# Substitutions in a minibinder against a fungal protein related to nuclear receptor 2C2-associated protein

The target was a Physalacriaceae protein related to nuclear receptor 2C2-associated protein, or possibly one domain of it.

Target sequence: MPLAGPETCWTSQQGLPQFVQLAFPATTSPQTLSITFQGGFVGTECHLQVPDEAGKWTTAQTVYPEDVNRAQEFELDPAKFHEISALKIVMVASSDFFGRITIYNIELR

Starting minibinder, 77 residues: GYFFAIMGNENNLIIIRGEIDKDGVYKFKISKEAQEVYEKYPDKLQKAWEKYAKKGDFKKFAKEVQKIFEKYEKEKQ

Predicted structure:
Amino acid sequence: MPLAGPETCWTSQQGLPQFVQLAFPATTSPQTLSITFQGGFVGTECHLQVPDEAGKWTTAQTVYPEDVNRAQEFELDPAKFHEISALKIVMVASSDFFGRITIYNIELR
Amino acid sequence: GYFFAIMGNENNLIIIRGEIDKDGVYKFKISKEAQEVYEKYPDKLQKAWEKYAKKGDFKKFAKEVQKIFEKYEKEKQ
């Protein structure tokens, strides 16, 4: 059971969209994204964006996390997530009325 | 190895260092210690984002932020 607390999570300001942008020191080809939210503060529609050749963020995949506390895994399209230098998770919807999002953990495999 | 997460929006960012484990898994957890670097160097981190990450230069962003984290680690002990 995950424990909620400010020392163990990130809570966004209210309002949408909010993002998490991962910057890699070298390119990587991830296969699975795992996110753990706080139930009631879940990013329920996430646009997974990667830079194109011009450096513009382009949505490679969209995922719809459930409003639960447990870690949720999403398989990534290998054709879209090959040798990427960055990943931007744009959260455009929230289960919270004020558009807040709380994240405990992110893993990329 | 290390990578960096930028969380929030353009006007209110937090930057956290994540680790790449022996199996190649990119992991980070948000903690009090992870936030201490941002609290100590908020202007440096914001400027690094504006100069590099906002403009798509993620390799230079990662290198610059790693220097800031190394400075914090040296000053702590």

All structures and binding outcomes below are computational predictions, not measured results.

## L13E + Y26F + F58Y

L13E + Y26F + F58Y was likely a setback relative to the starting design. The substitutions put a charge into the binder's second strand, removed a hydroxyl from its third strand and added one to its third helix. Neither sequence could be placed reliably on the target, so contacts offered no explanation. The start remained the working design.

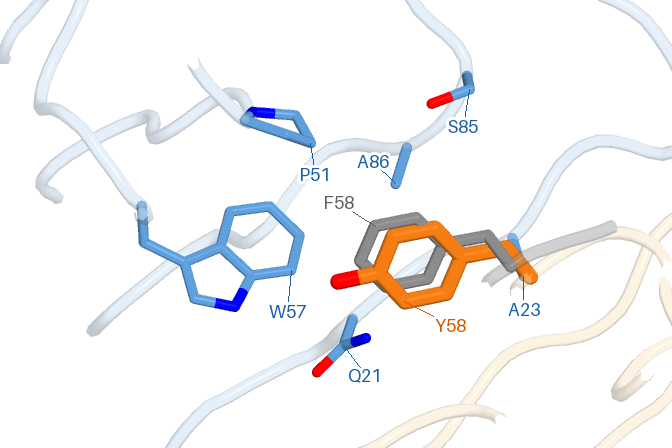
F58Y near target Q21, A23, P51, W57, S85 and A86, with the old side chain in gray, the new one in orange and target residues in blue. In every panel, a dashed line is a polar contact in that particular model; the description keeps to bonds found in a majority of the models.

## N12V

Per the model, binding after N12V moved neither up nor down. A polar loop residue of the binder became a small hydrophobic one, but the binding position stayed uncertain. The substitution was not kept.

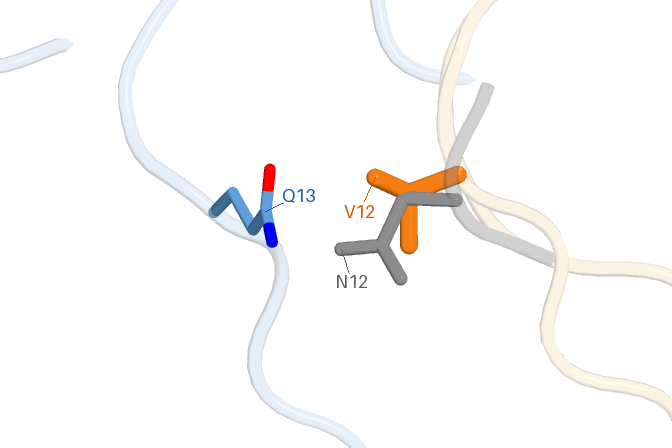
N12V beside target Q13.

## E10D + N12S + K32R

With E10D + N12S + K32R in place, predicted binding was about the same as for the working design. The shortened binder loop residues D10 and S12 made no consistent contact, and R32, in the first helix, only grazed target E7. These conservative changes were set aside.

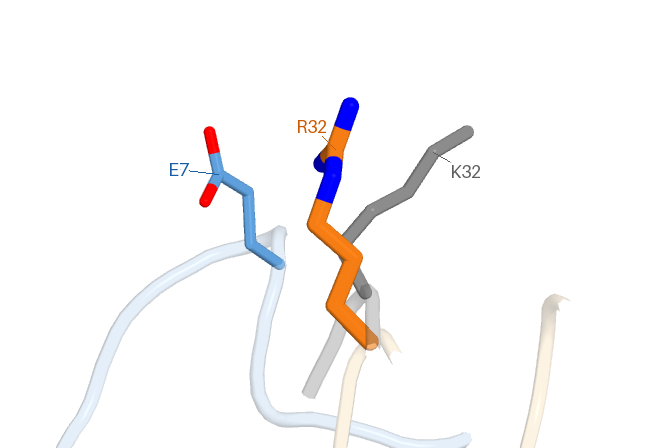
K32R beside target E7.

## M7L + Q35Y + A62V

For this binder, M7L + Q35Y + A62V helped predicted binding greatly, and the mutant became the working design. The model now settled on a binding position. Binder L7, in the first strand, lay against target W10 and V20. Binder V62, in the third helix, met target A23, F24 and P25, while Y35, in the first helix, brushed target P6, C9 and W10.

Hydrophobic side chains on two separate nonpolar patches plausibly anchored the binder, though this mutant alone could not divide the credit.

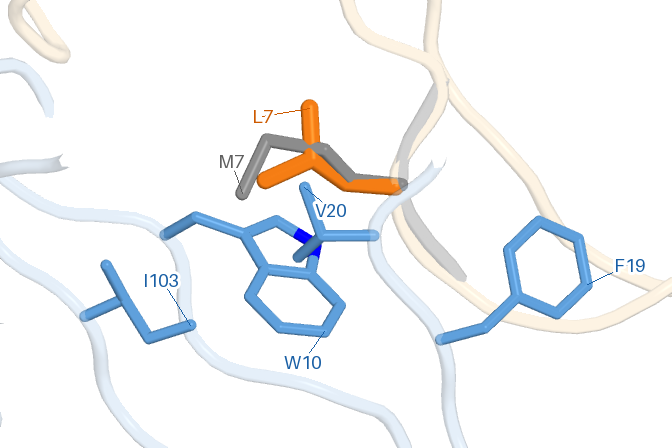
M7L among target W10, F19, V20 and I103.

## L7F + R17L + I30P

The L7F + R17L + I30P mutant was expected to lose much affinity and was dropped. Binder F7 retained target W10 and V20 and also reached I103 and I106. Binder position 17 stayed clear of the target. In the third strand, I30 had rested on target C9 and W10, whereas P30 left W10 and lay along E7, T8 and C9.

Binder F28 gained a backbone hydrogen bond to target I106, but binder I6, N9 and Y26 lost interactions with target F19, Q18 and T28, respectively. Proline lacks a backbone NH and suits strands poorly, making it a reasonable but unproven suspect.

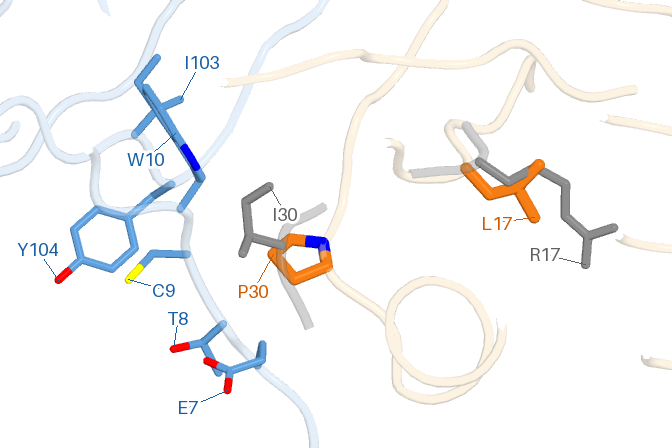
I30P and R17L, shown with target E7, T8, C9, W10, I103 and Y104.

## L7V + G8S + K27L

L7V + G8S + K27L was likely a large setback and was not kept. Binder V7 still met target W10 and V20, and L27 still met target E107, though without lysine's complementary charge. Binder G8 had formed a backbone hydrogen bond with target F19, while S8 only skimmed W10, Q18 and F19. Binder I6 also lost target F19, and binder F58 lost target P51.

The loop may need glycine's flexibility to make that bond, but G8S was not tested alone.

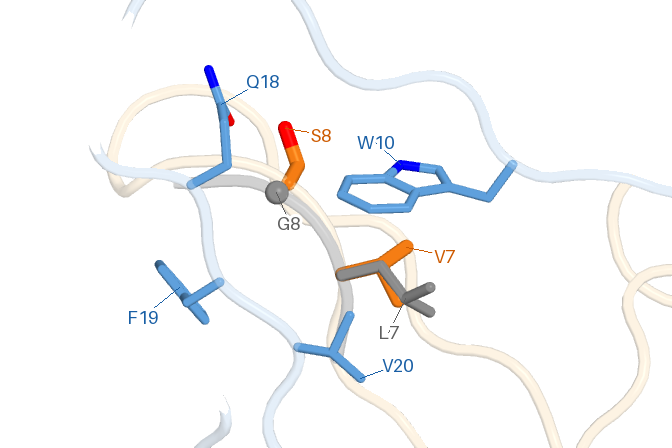
L7V and G8S near target W10, Q18, F19 and V20.

## V62A

Per the model, binding after V62A moved sharply downward, so valine stayed. Binder V62 had spanned target A23, F24 and P25, but alanine reached only P25. The hydrogen bond from binder Y26 to target T28 also disappeared. This reversion showed that V62 mattered in its own right, probably because its two methyl groups filled space against the nonpolar patch.

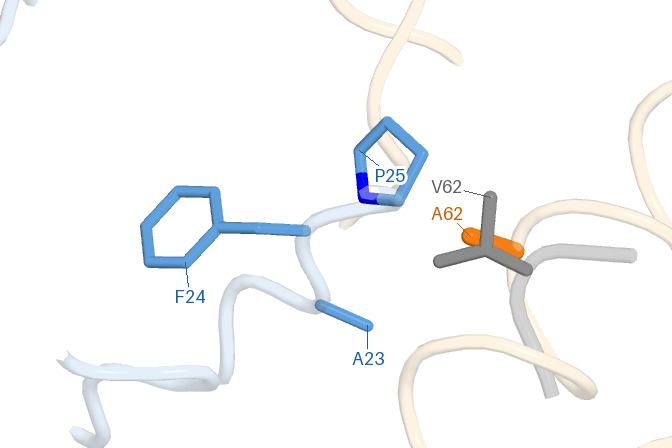
V62A facing target A23, F24 and P25.

## L7I

With L7I in place, predicted binding was weaker than for the working design, which was retained. Isoleucine touched the same target residues as leucine, W10 and V20, so contacts did not explain the loss. Branching closer to the backbone may have fitted this patch less well.

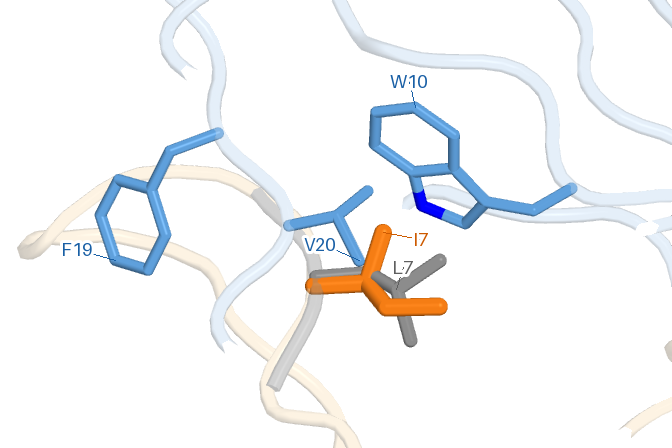
L7I beside target W10, F19 and V20.

## L7K

For this binder, L7K hindered predicted binding severely and was discarded. Lysine stayed against target W10 but lost V20. Binder I6 and I20 came away from target F19 and P25, respectively, although binder W49 picked up target Q21. A charged side chain was presumably a poor substitute for leucine on this hydrophobic surface.

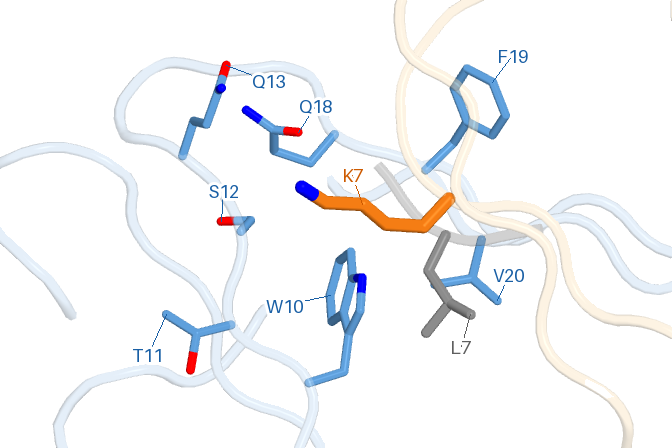
L7K among target W10, T11, S12, Q13, Q18, F19 and V20.

## L7V + E10A + Y26L

The L7V + E10A + Y26L mutant was expected to bind far more weakly and was not carried forward. Binder V7 retained target W10 and V20, and A10 grazed target F19 as glutamate had. Binder Y26 had lain against target F24, T28 and L108, hydrogen bonding to T28 and to the L108 backbone. Leucine preserved the F24 and L108 interactions but lost T28 entirely.

Binder L13 gained target F19, while binder N9 lost its hydrogen bond to target Q18. The shorter side chains at 7 and 26 could each have contributed.

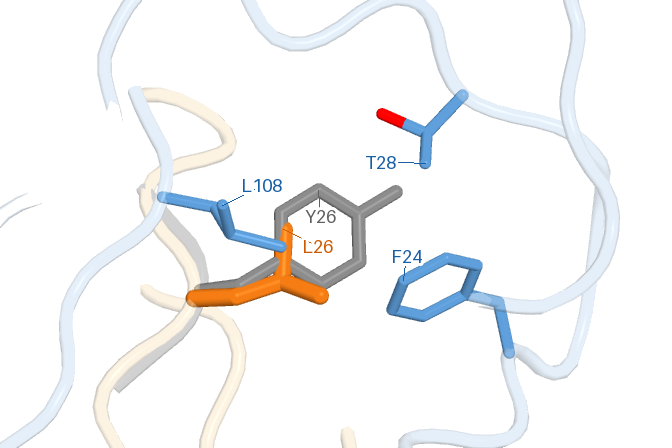
Y26L beside target F24, T28 and L108.

## I30H

I30H was likely a large setback, and isoleucine was retained. Histidine gave up target W10, lay along E7, T8 and C9, and hydrogen bonded to the backbone of target P6. Proline had shifted similarly, suggesting that hydrophobic contact with W10 was worth more than these contacts along the loop.

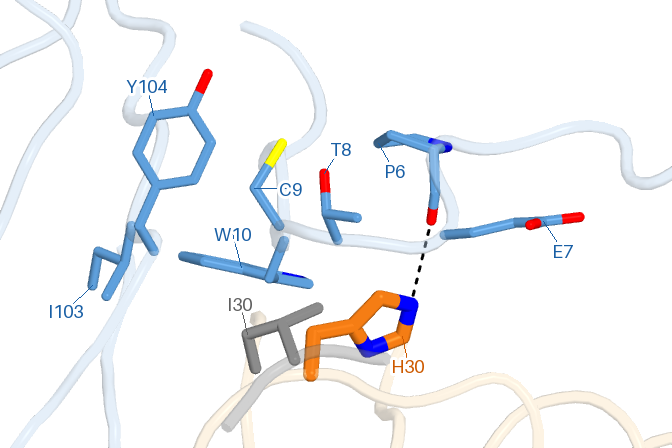
I30H among target P6, E7, T8, C9, W10, I103 and Y104.

## F4M + E10D + I14Q

Per the model, binding after F4M + E10D + I14Q moved downward, and the mutant was dropped. Binder M4 preserved the first strand's backbone hydrogen bond with target A23, and D10 still just reached target F19. In the second strand, Q14 replaced isoleucine's nonpolar contact with target W10 by a hydrogen bond.

Binder L13 gained target F19, but binder Y26 lost its bond to target T28 and binder F58 left target P51. Less hydrophobic cover on W10 was one possible cause.

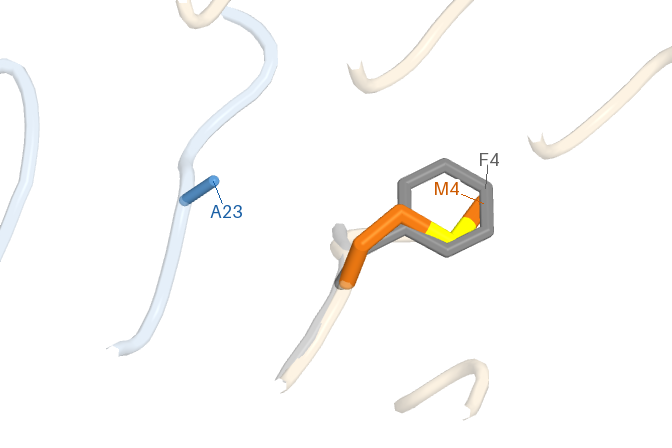
F4M beside target A23.

## Y26V

With Y26V in place, predicted binding was far weaker than for the working design, so tyrosine stayed. Like leucine, valine retained target F24 and L108, including the backbone bond, but lost T28. Binder N9 also lost its bond to target Q18, and binder V62 lost target F24. Valine appeared too short to span this site.

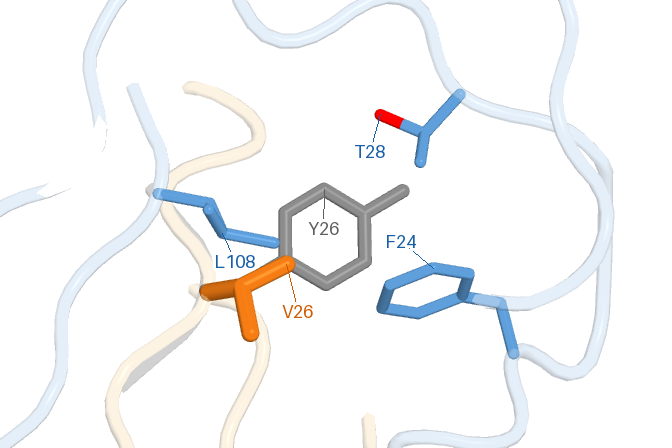
Y26V beside target F24, T28 and L108.

## F28L

For this binder, F28L helped predicted binding, and the mutant became the working design. Binder F28, in the third strand, had rested on target L22 and I106. Leucine gave up L22, retained I106 and formed a backbone hydrogen bond with it. Nearby, binder I30 gained contact with target I103 and a backbone bond to target Y104.

The I106 bond had also appeared in all the unfavorable mutants of the previous working design, so it was unlikely to explain the gain alone. More plausibly, the smaller side chain let the strands pair over a longer stretch, out to Y104.

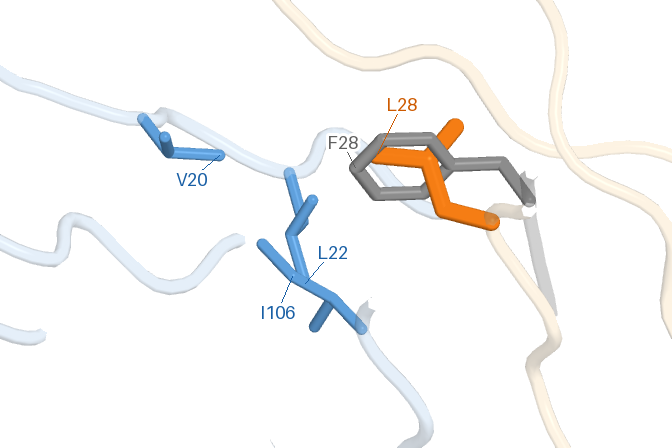
F28L near target V20, L22 and I106.

## Y26Q

The Y26Q mutant was expected to keep about the affinity of the working design and was not adopted. Glutamine no longer nestled against target T28 but still hydrogen bonded to it, and it retained the F24 and L108 interactions. An aromatic ring therefore seemed unnecessary if the side chain could still engage T28.

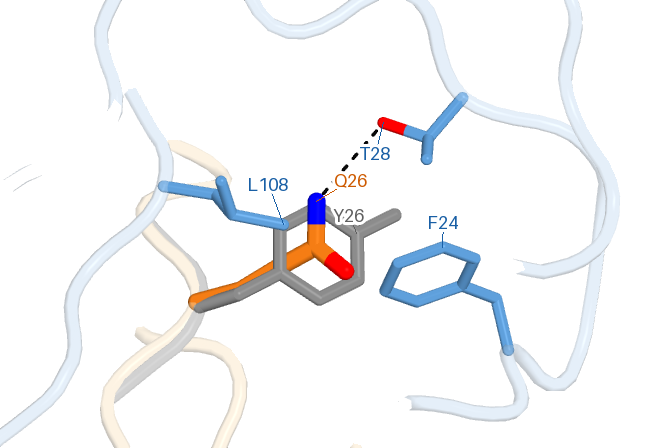
Y26Q beside target F24, T28 and L108.

## K29I

K29I was likely a wash, and lysine stayed. Both side chains at this third-strand position made only glancing contact with target Y104 and N105, which probably explained why exchanging charge for hydrophobicity mattered little.

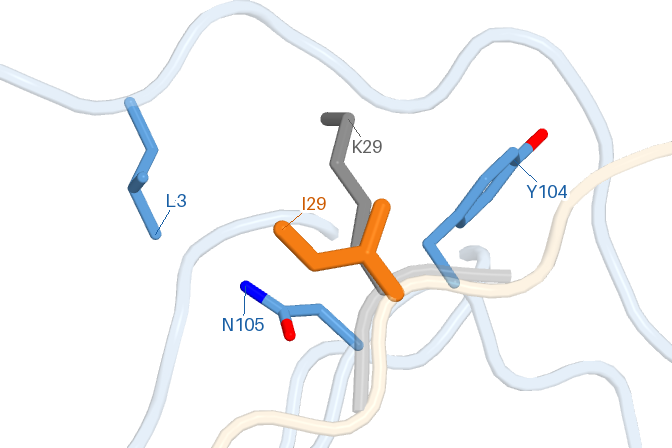
K29I near target L3, Y104 and N105.

## L7V + L28K + Y35R

Per the model, binding after L7V + L28K + Y35R moved steeply downward, and the mutant was discarded. In the working design, binder L7 met target W10 and V20, L28 paired with target I106, and Y35 hydrogen bonded to the backbone of target C9. The mutant could not be placed reliably at all. Shrinking one hydrophobic contact while adding positive charge at the other sites may have been too disruptive, but no single substitution could be blamed.

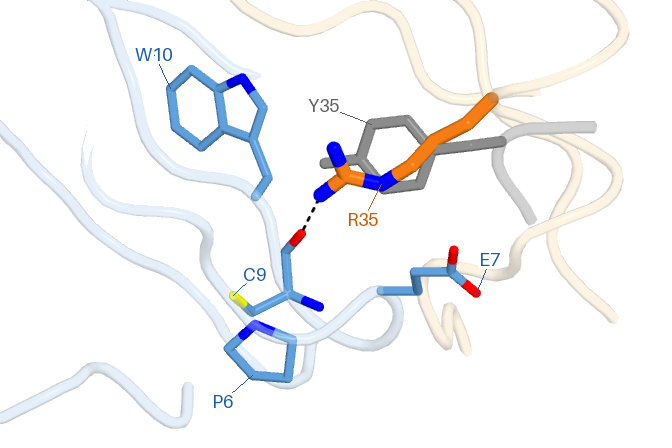
Y35R near target P6, E7, C9 and W10.

## Y26F

With Y26F in place, predicted binding was about the same as for the working design, which was retained. Phenylalanine lost the hydrogen bond to target T28 but still lay against F24, T28 and L108 and kept the backbone bond.

Both F26 and Q26 reached T28, whereas V26 and L26, tested before F28L, did not. Either nonpolar contact or a hydrogen bond there appeared sufficient.

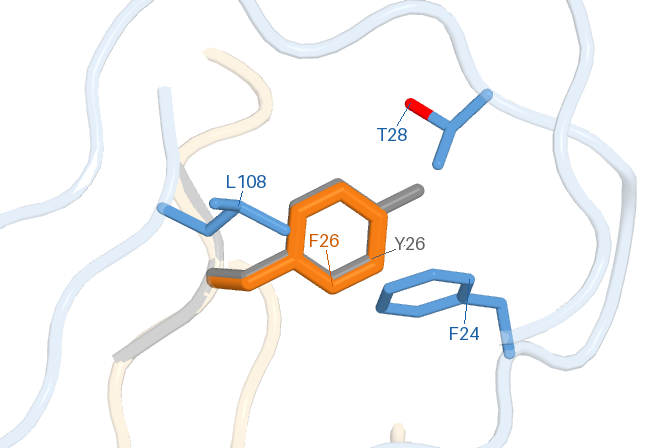
Y26F beside target F24, T28 and L108.

## K27R + K29R + F58D

For this binder, K27R + K29R + F58D was predicted to be binding-neutral and was not kept. Binder R27 formed a salt bridge with target E107 but also approached the like-charged target R109. Binder R29 stayed peripheral to target Y104 and N105.

Binder F58 had covered target A23, P51, W57, S85 and A86, whereas D58 touched only S85 and hydrogen bonded to it. Binder Y52 gained a hydrogen bond to target Q21 and contact with A23. Gains may have offset losses, so this did not establish that F58 was dispensable.

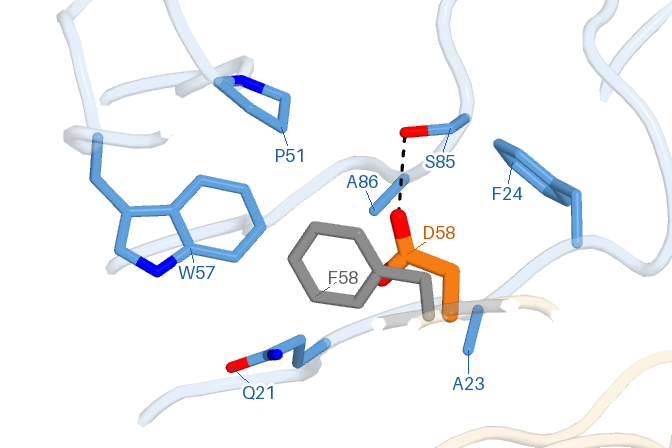
F58D among target Q21, A23, F24, P51, W57, S85 and A86.

## The resulting design

The best design carried M7L + F28L + Q35Y + A62V. It had a confidently modelled interface and far better predicted binding than the start.

Final sequence: GYFFAILGNENNLIIIRGEIDKDGVYKLKISKEAYEVYEKYPDKLQKAWEKYAKKGDFKKFVKEVQKIFEKYEKEKQ

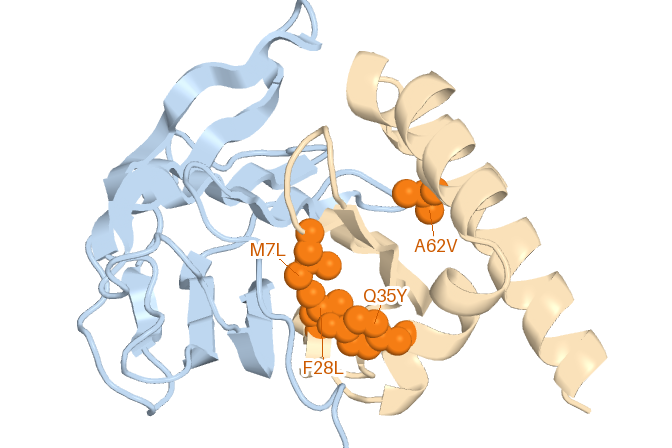
The whole final complex, with the target in pale blue, the binder in pale orange and side chains that differ from the start as orange spheres.

## What this target wanted from a binder

The predictions favored backbone pairing along two target strands. Binder F4, I6 and G8 bonded to target A23, Q21 and F19, while binder Y26, L28 and I30 bonded to target L108, I106 and Y104. Leucine was preferred to phenylalanine at binder position 28, apparently because it allowed longer pairing.

Around target W10, the predictions favored aliphatic binder side chains: leucine at 7, isoleucine at 30 and, less certainly, isoleucine at 14. Valine at binder position 62 covered target A23, F24 and P25. Binder position 26 seemed to need a side chain that engaged target T28, with tyrosine, phenylalanine and glutamine all serving. Position 29 was tolerant, while the individual contributions of binder Y35 and F58 remained unresolved.

The predictions argued against isoleucine or lysine at binder position 7, valine at 26, histidine at 30 and alanine at 62. Valine at 7, serine at 8, leucine at 26, lysine at 28 and proline at 30 were also suspect, though seen only in combinations. New hydrogen bonds to target W10 or the nearby loop did not bring better predicted binding when hydrophobic contact with W10 was given up.